# Designing a minibinder against an RNA 3'-terminal-phosphate cyclase

The starting design is a 63-residue helical minibinder modelled against RNA 3'-terminal-phosphate cyclase (GTP) from the TACK group, possibly a single domain of it.

Target sequence: MIEVDGSYGEGGGQILRGAVFLSCVTRTPVRVYNIRARRPKPGLQPQHLVGLKAAAEVSGGTLDGAELGSCEIRFSPGAVAGGTYTFEIGTAGSAMLVAQELVPILAFAEGASEVKIIGGTDVPWSPPVDYFRNVAIPAFKIIGIEASVELVRRGHFPRGGGRGAAFSGTFKGAESS

Starting design: MKDFKKFKKAIAIYQYFYQGEPTIVALSFLKSLIEENPKDEEFLKDGKKLEKELEKIVKKYYQ

The two are predicted to dock like this:
């Protein structure tokens, strides 16, 4: 089991997401500790939990200690299954973080994947979507992986008003080689 | 390690999606794989070379 200090560097969520991704690719269990220990709200926040649970689902993996405020998790990956997934995220602004976690994992699946991630209304301006389209997807193609990304903005719902808009990302993994 | 080529692809993708910031994570996985595969001479040759490169990056940006 690989041990990762989740407080290293900036001590943010990227270390956690990166650890889970590499765990899935290598099929090697990981323990991440000191998760966000130096942040004003240490440990797992809702957006981290949603991403961890989504990663466990697409990888057939198991999670221990994945609870709000936890500073430690253990993740044991299974085989990443290509397929069609929909994840509804309760907190605005977290859809791109979950996409950032899932898209690389699913790019290594055998078979194609489509994933839809539905988040709240406070989607940040979109460097991550542009990064997927203009940098990451071309890089996938160079290494033999076909992928696409679509940002679906739901307009204002006539009845639901301001907070009903959803962000949705759709990703297709074509093949690995 | 049975599929070092897959791991190298993962490192490349990792840097695009995570912008290289948690390179220490990639280094931790690589060190573990090297330790667990002491008789895989092809992997150890390329893996130890990559380890040195990742260590330089970590030292430059995090220390």
């Amino acid at each position: 089991m690989i041990e990762v200090d989740g407080s290293y560097g900036e001590g943010g969520g990227q270390i956690l997401r990166g650890a889970v991704f590499l765990s899935c690719v290598t099929r090697t269990p990981v323990r991440v500790y000191n998760i966000r220990a130096r942040r004003p709200k240490p440990g797992l926040q809702p957006q981290h939990l949603v991403g961890l649970k989504a990663a466990a689902e697409v990888s057939g993996g198991t999670l221990d200690g994945a609870e709000l405020g936890s500073c430690e998790i253990r993740f044991s990956p299974g085989a990443v299954a290509g397929g069609t997934y929909t994840f509804e995220i309760g907190t605005a602004g977290s859809a791109m973080l979950v996409a950032q976690e899932l898209v690389p994992i699913l790019a290594f699946a055998e078979g194609a994947s489509e994933v839809k991630i539905i988040g709240g209304t406070d989607v940040p301006w979109s460097p991550p979507v542009d990064y997927f389209r203009n940098v990451a997807i071309p890089a996938f193609k160079i290494i033999g992986i076909e992928a696409s990304v679509e940002l679906v903005r739901r307009g204002h719902f006539p009845r639901g008003g301001g907070r009903g808009a959803a962000f949705s990302g759709t990703f297709k993994g074509a093949e690995s080689s | 390690m049975k599929d070092f080529k897959k791991f190298k692809k993962a490192i490349a993708i990792y840097q695009y999606f995570y912008q290289g910031e948690p390179t220490i994570v990639a280094l931790s996985f690589l060190k573990s794989l090297i330790e667990e595969n002491p008789k895989d001479e092809e992997f150890l040759k390329d893996g130890k070379k990559l380890e040195k490169e990742l260590e330089k990056i970590v030292k430059k940006y995090y220390q």

The binder's first helix lays Ala10, Ile13, Tyr14 and Phe17 across a largely nonpolar face that includes target Phe21, Pro104, Phe108 and Phe140. Its second helix brings Val25 and Phe29 against the target's first strand and a neighbouring helix. All structures and binding effects here are computed estimates that only experiments could confirm.

## 1. Tyr14 to Ala

Binder Tyr14, in the first helix, rests on target Gly18, Phe21 and Leu22. Binding-wise, the Ala variant is predicted to be improved, and it becomes the current lead. Ala14 touches only target Phe21. Since the gain comes with less contact, the bulky ring may have been crowding the target helix.

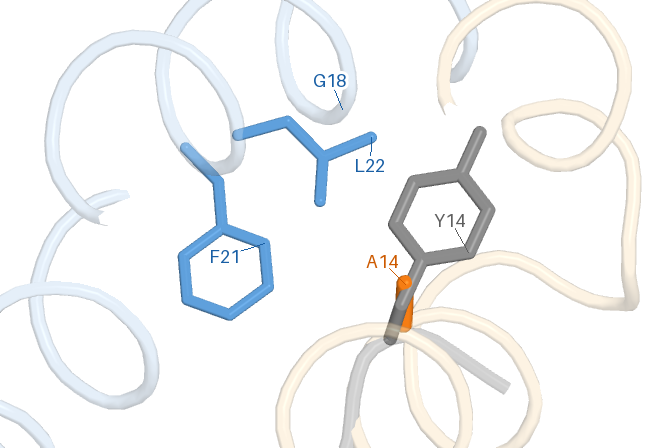
Binder Tyr14 to Ala beside target Gly18, Phe21 and Leu22, with the old side chain gray, the new one orange and target residues blue. In every panel, a dashed line is a polar contact in that particular model; a bond that most other predictions lack is treated as absent in the text.

## 2. Glu21 to Gln

Binder Glu21, in the second helix, packs against target Glu10 and hydrogen-bonds to its backbone, placing two negative charges close together. When Gln is substituted, contact with the target should weaken relative to the current lead. Gln21 still touches target Glu10 but loses the hydrogen bond. Removing the like charge brings no apparent net benefit.

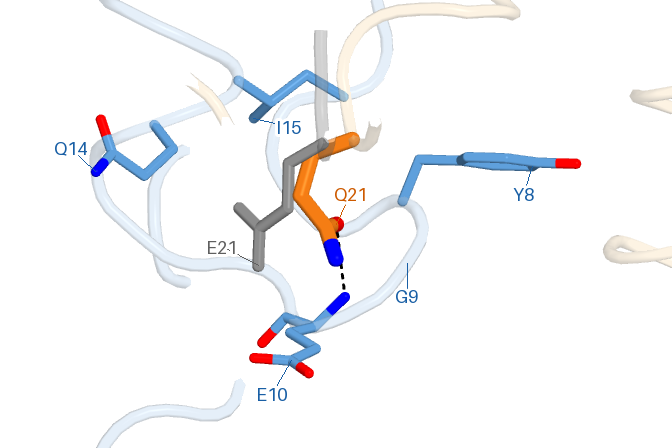
Binder Glu21 to Gln near target Tyr8, Gly9 and Glu10.

## 3. Glu21 to Tyr and Tyr61 to Leu

This candidate replaces binder Glu21, next to target Glu10, and Tyr61, a third-helix residue with no lasting target contact. From what the model says, the pair likely diminishes binding. Tyr21 lies against target Gly9 and Glu10 without the hydrogen bond, while Leu61 makes no steady contact. This candidate alone cannot separate their effects.

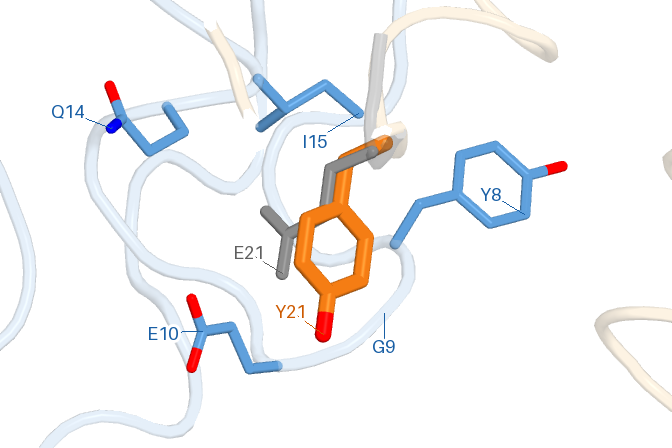
Binder Glu21 to Tyr near target Gly9, Glu10 and Ile15.

## 4. Glu21 to Tyr

Here Tyr replaces binder Glu21, the partner of target Glu10, with no other change. The replacement is predicted to disfavor complex formation. Tyr21 keeps the backbone hydrogen bond and touches target Gly9, Glu10 and Ile15, while binder Tyr18 loses its packing against target Gln100. That hydrogen bond alone therefore cannot explain the preference for Glu.

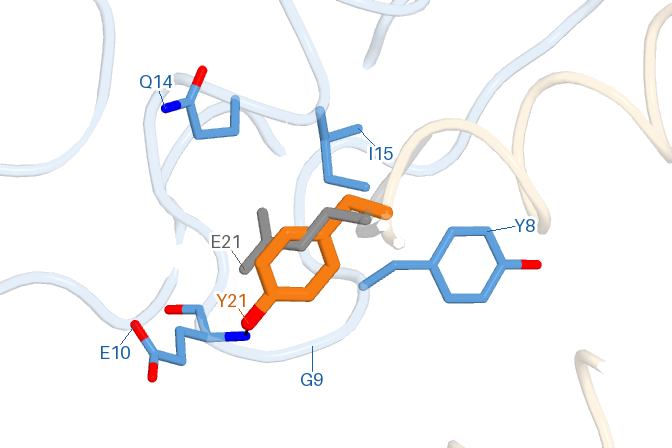
Binder Glu21 to Tyr, as a single replacement, near target Gly9, Glu10 and Ile15.

## 5. Phe17 to Ile and Tyr62 to Phe

Binder Phe17 sits among target Gln100, Val103, Pro104, Phe132, Ala136 and Phe140, with a backbone hydrogen bond to Gln100. Binder Tyr62, near the chain's end, leans on target Tyr8. Binding-wise, the Ile17 and Phe62 variant is expected to be impaired. No reliable bound arrangement emerges. Branched Ile may fill the pocket less well than a flat ring, although the lost hydroxyl at position 62 could also matter.

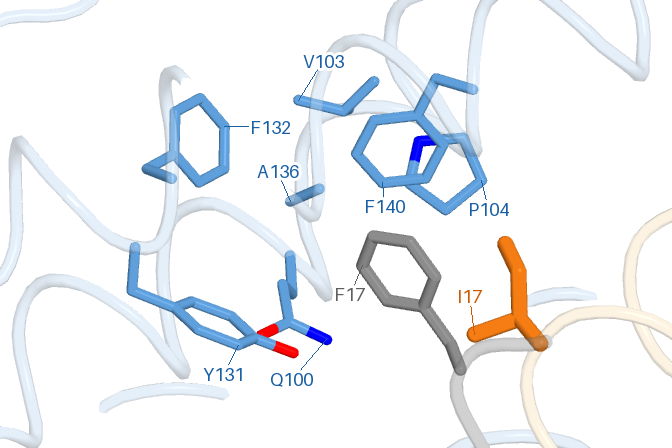
Binder Phe17 to Ile among target Gln100, Pro104, Phe132 and Phe140.

## 6. Phe17 to Lys and Val25 to Ile

Binder Phe17 fills the pocket by target Pro104 and Phe140, and binder Val25 meets target Val4, Ile15, Ala19 and Leu22. When Lys and Ile replace them, contact with the target should weaken sharply. The model cannot place this binder with confidence. Burying a charge in a nonpolar pocket is a plausible cause, but the larger Ile may also crowd its site.

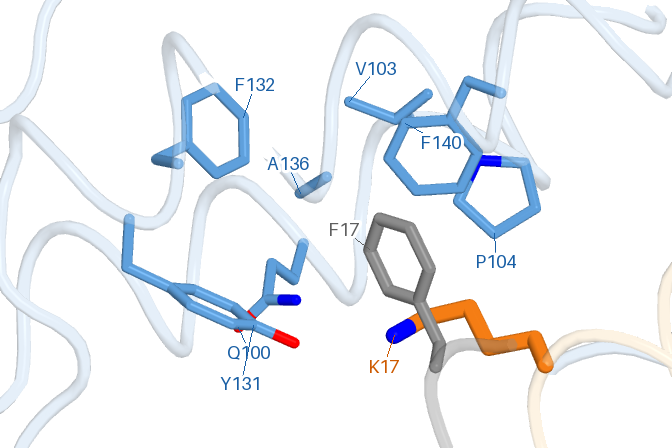
Binder Phe17 to Lys among target Gln100, Val103, Pro104 and Phe140.

## 7. Phe29 to Val

Binder Phe29, in the second helix, spans target Ile2, Leu22, Ser23, Thr26, Thr28 and Val30. From what the model says, Val here likely diminishes binding. Val29 retains only target Ile2 and Thr26. It is still hydrophobic, but probably too short to fill the space between the target's strands and helix.

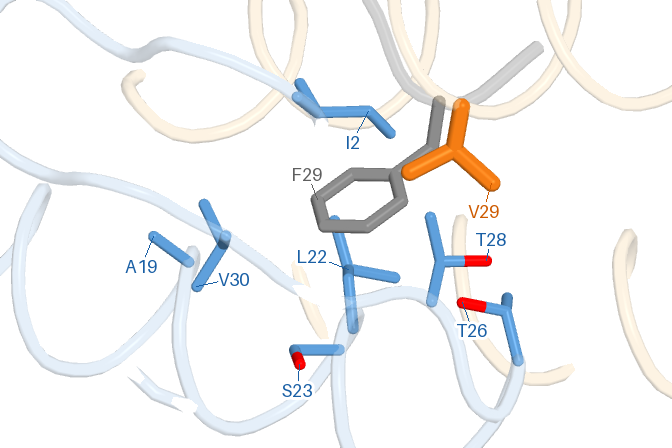
Binder Phe29 to Val among target Ile2, Leu22, Thr26 and Val30.

## 8. Ala10 to Trp and Phe29 to Thr

Binder Ala10 fits against target Phe21, Val25 and Phe108, while binder Phe29 covers the patch around target Ile2 and Leu22. Together, Trp10 and Thr29 are predicted to strongly disfavor complex formation. No dependable binding pose is found. Trp may overfill a tight spot while Thr leaves a roomy one underfilled, and either could account for the loss.

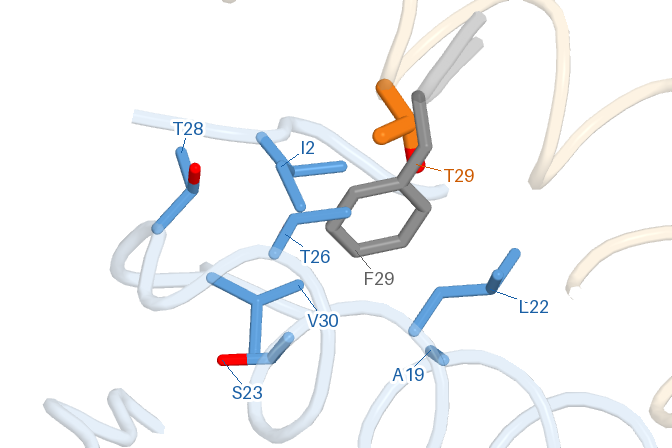
Binder Phe29 to Thr among target Ile2, Leu22, Thr26 and Val30.

## 9. Ser28 to Lys and Asp46 to Glu

Binder Ser28, in the second helix, only grazes target Ile2 and Glu3. Binder Asp46, in the third, has no steady target contact. Binding-wise, the Lys28 and Glu46 variant is predicted to be improved, and it becomes the current lead. Lys28 packs against target Ile2, while Glu46 stays out of the interface. The longer reach of Lys may help, though neither replacement is tested alone.

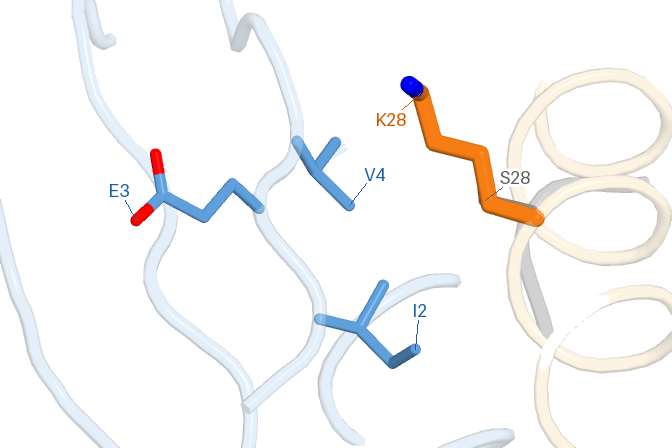
Binder Ser28 to Lys beside target Ile2, Glu3 and Val4.

## 10. Lys6 to Phe

Binder Lys6, early in the first helix, lies across target Val25 and Phe108. When Phe takes its place, contact with the target should weaken. Phe6 touches the same residues, and binder Glu21 additionally meets target Gln14. These contacts do not explain the decline.

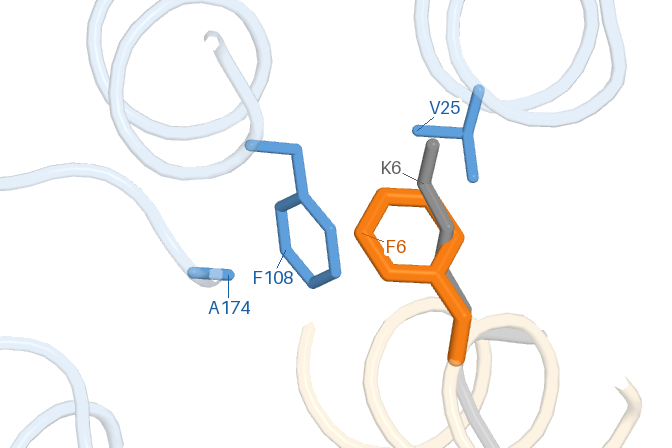
Binder Lys6 to Phe near target Val25, Phe108 and Ala174.

## 11. Ile24 to Tyr and Ser32 to His

In the binder's second helix, Ile24 touches target Tyr8 and Ser32 touches target Ile2. From what the model says, Tyr24 with His32 likely enhances binding, making this the current lead. Tyr24 packs against target Tyr8 and Ile15 and hydrogen-bonds to the Asp5 backbone. His32 meets target Ile2 and Thr28, although binder Lys28 loses Ile2. Both rings seem to extend the interface, so the credit cannot be assigned to either one.

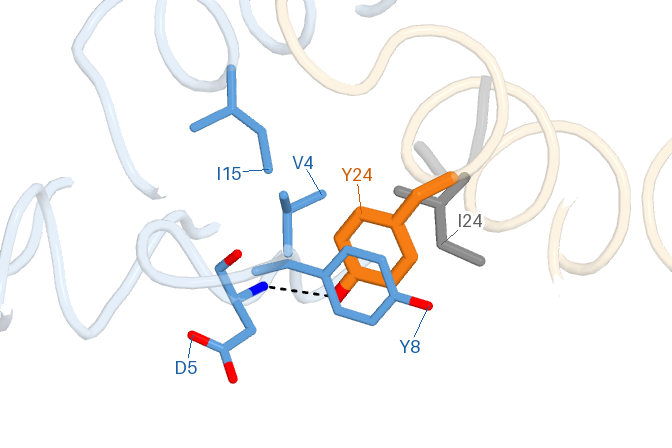
Binder Ile24 to Tyr near target Asp5, Tyr8 and Ile15.

## 12. Ala26 to Leu and Tyr62 to Ser

Binder Ala26, in the second helix, brushes target Leu22, and binder Tyr62 rests on target Tyr8 and Gly9. Introducing Leu26 and Ser62 is predicted to disfavor complex formation. Leu26 packs against target Leu22, but Ser62 scarcely reaches Tyr8, and binder Ala10 loses target Val25 and Phe108. The missing ring or a shift caused by the bulkier Leu could be responsible.

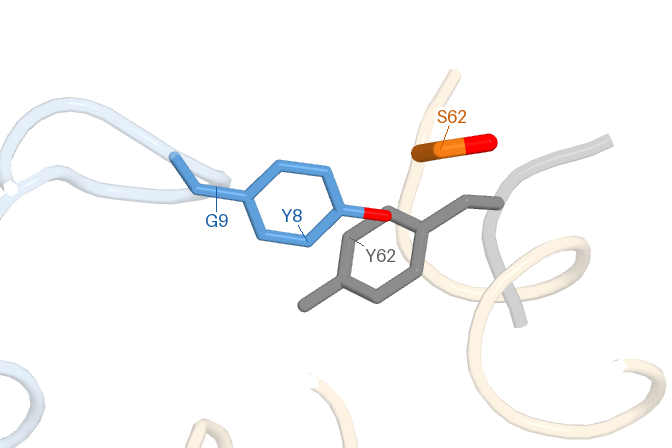
Binder Tyr62 to Ser beside target Tyr8 and Gly9.

## 13. Tyr24 to Asn

Binder Tyr24 hydrogen-bonds to the backbone of target Asp5 and packs against target Tyr8 and Ile15. Binding-wise, the Asn variant is expected to be impaired. Asn24 keeps only target Tyr8. Although it can form hydrogen bonds, it is probably too short to reach that backbone, and it offers less nonpolar surface.

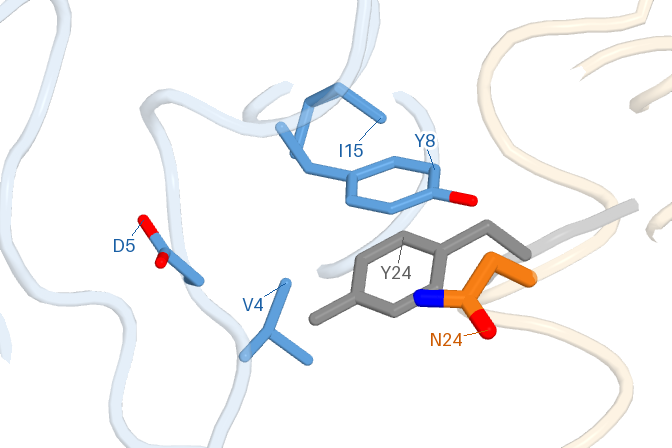
Binder Tyr24 to Asn near target Asp5, Tyr8 and Ile15.

## 14. Glu21 to Lys and Lys28 to Arg

In the current lead, binder Glu21 touches target Tyr8, Gly9 and Ile15 and hydrogen-bonds to the Glu10 backbone. Binder Lys28 lies on target Val4. When Lys21 and Arg28 are introduced, contact with the target should weaken. Arg28 keeps target Val4 and adds a hydrogen bond to the Glu3 backbone, but Lys21 holds no steady contact despite the nearby negative charge. Position 21 is the likelier cause, though it is not isolated here.

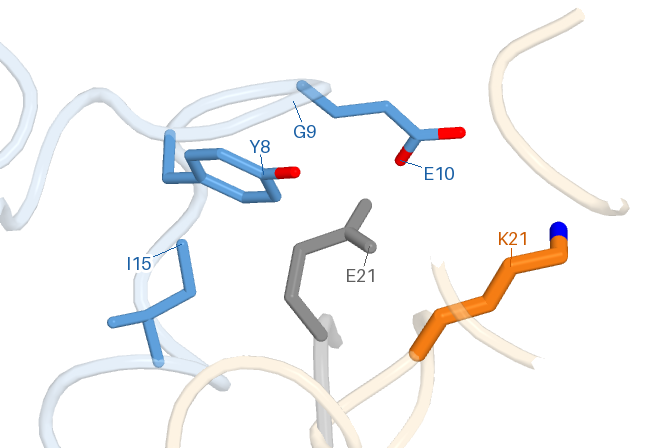
Binder Glu21 to Lys near target Tyr8, Gly9, Glu10 and Ile15.

## 15. Phe17 to Arg

Binder Phe17 occupies the pocket lined by target Gln100, Val103, Pro104, Phe132, Ala136 and Phe140. From what the model says, Arg here likely diminishes binding. Arg17 hydrogen-bonds to the target's Gln100 backbone but packs only against Gln100 and Phe140. This single replacement suggests that the pocket prefers a nonpolar ring, consistent with the earlier Ile and Lys candidates.

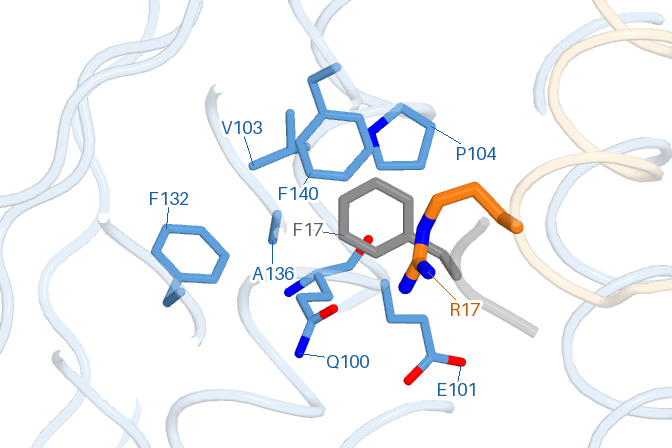
Binder Phe17 to Arg among target Gln100, Pro104, Phe132 and Phe140.

## 16. Asp3 to Leu

Binder Asp3, at the start of the first helix, makes no lasting contact with the target. Replacing it with Leu is predicted to favor complex formation, and this candidate becomes the current lead. Leu3 packs against target Thr26, while first-helix contacts shift: binder Ile13 gains target Ile145 and loses Phe140. A nonpolar side chain probably extends the packing at this edge of the interface.

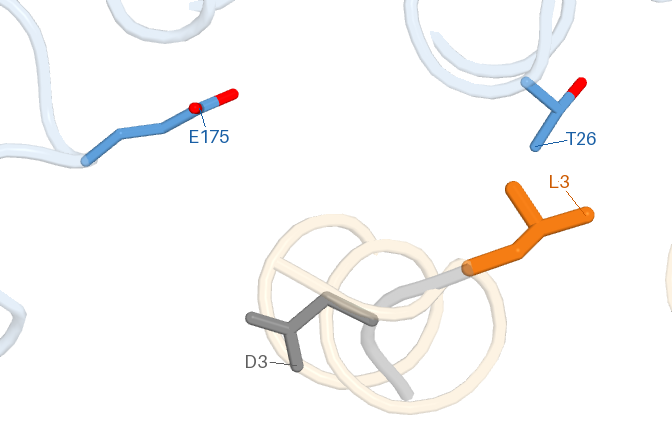
Binder Asp3 to Leu near target Thr26 and Glu175.

## The resulting design

The best design overall carries Asp3 to Leu, Tyr14 to Ala, Ile24 to Tyr, Ser28 to Lys, Ser32 to His and Asp46 to Glu. Its predicted binding is far better than that of the starting design, and its interface is modelled with confidence.

Final sequence: MKLFKKFKKAIAIAQYFYQGEPTYVALKFLKHLIEENPKDEEFLKEGKKLEKELEKIVKKYYQ

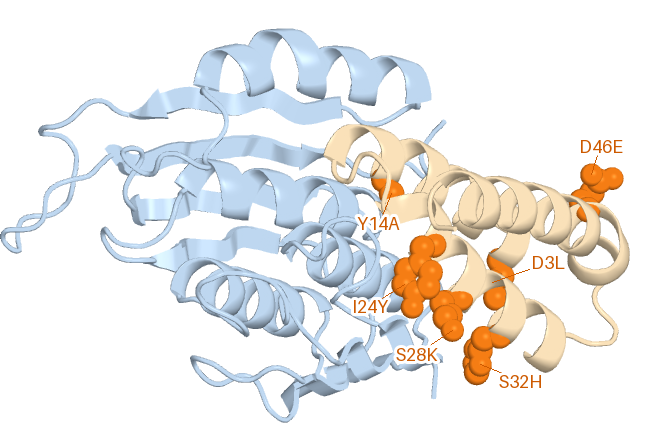
The whole final complex, with the target pale blue, the binder pale orange and side chains that differ from the start as orange spheres.

## What this target wants from a binder

The predictions favor two nonpolar aromatic anchors: binder Phe17 by target Pro104 and Phe140, and binder Phe29 by target Ile2, Leu22 and Val30. Binder Ile13, Tyr18 and Val25 supply further packing. Small Ala is favored at binder position 14, facing target Phe21, and Ala10 also looks worth keeping, although it is only replaced as part of a pair.

At the edges, the predictions favor binder Leu3 against target Thr26 and binder Tyr24 reaching target Asp5 and Tyr8. Binder Lys28, His32 and Glu46 are supported only in combination, as is keeping Tyr62 against target Tyr8.

The modelled results argue against a positive charge at binder position 17, a small side chain at 24 or 29, and Phe in place of Lys6. They also favor leaving binder Glu21 alone: despite its closeness to target Glu10, every candidate that replaces it is predicted to bind less well.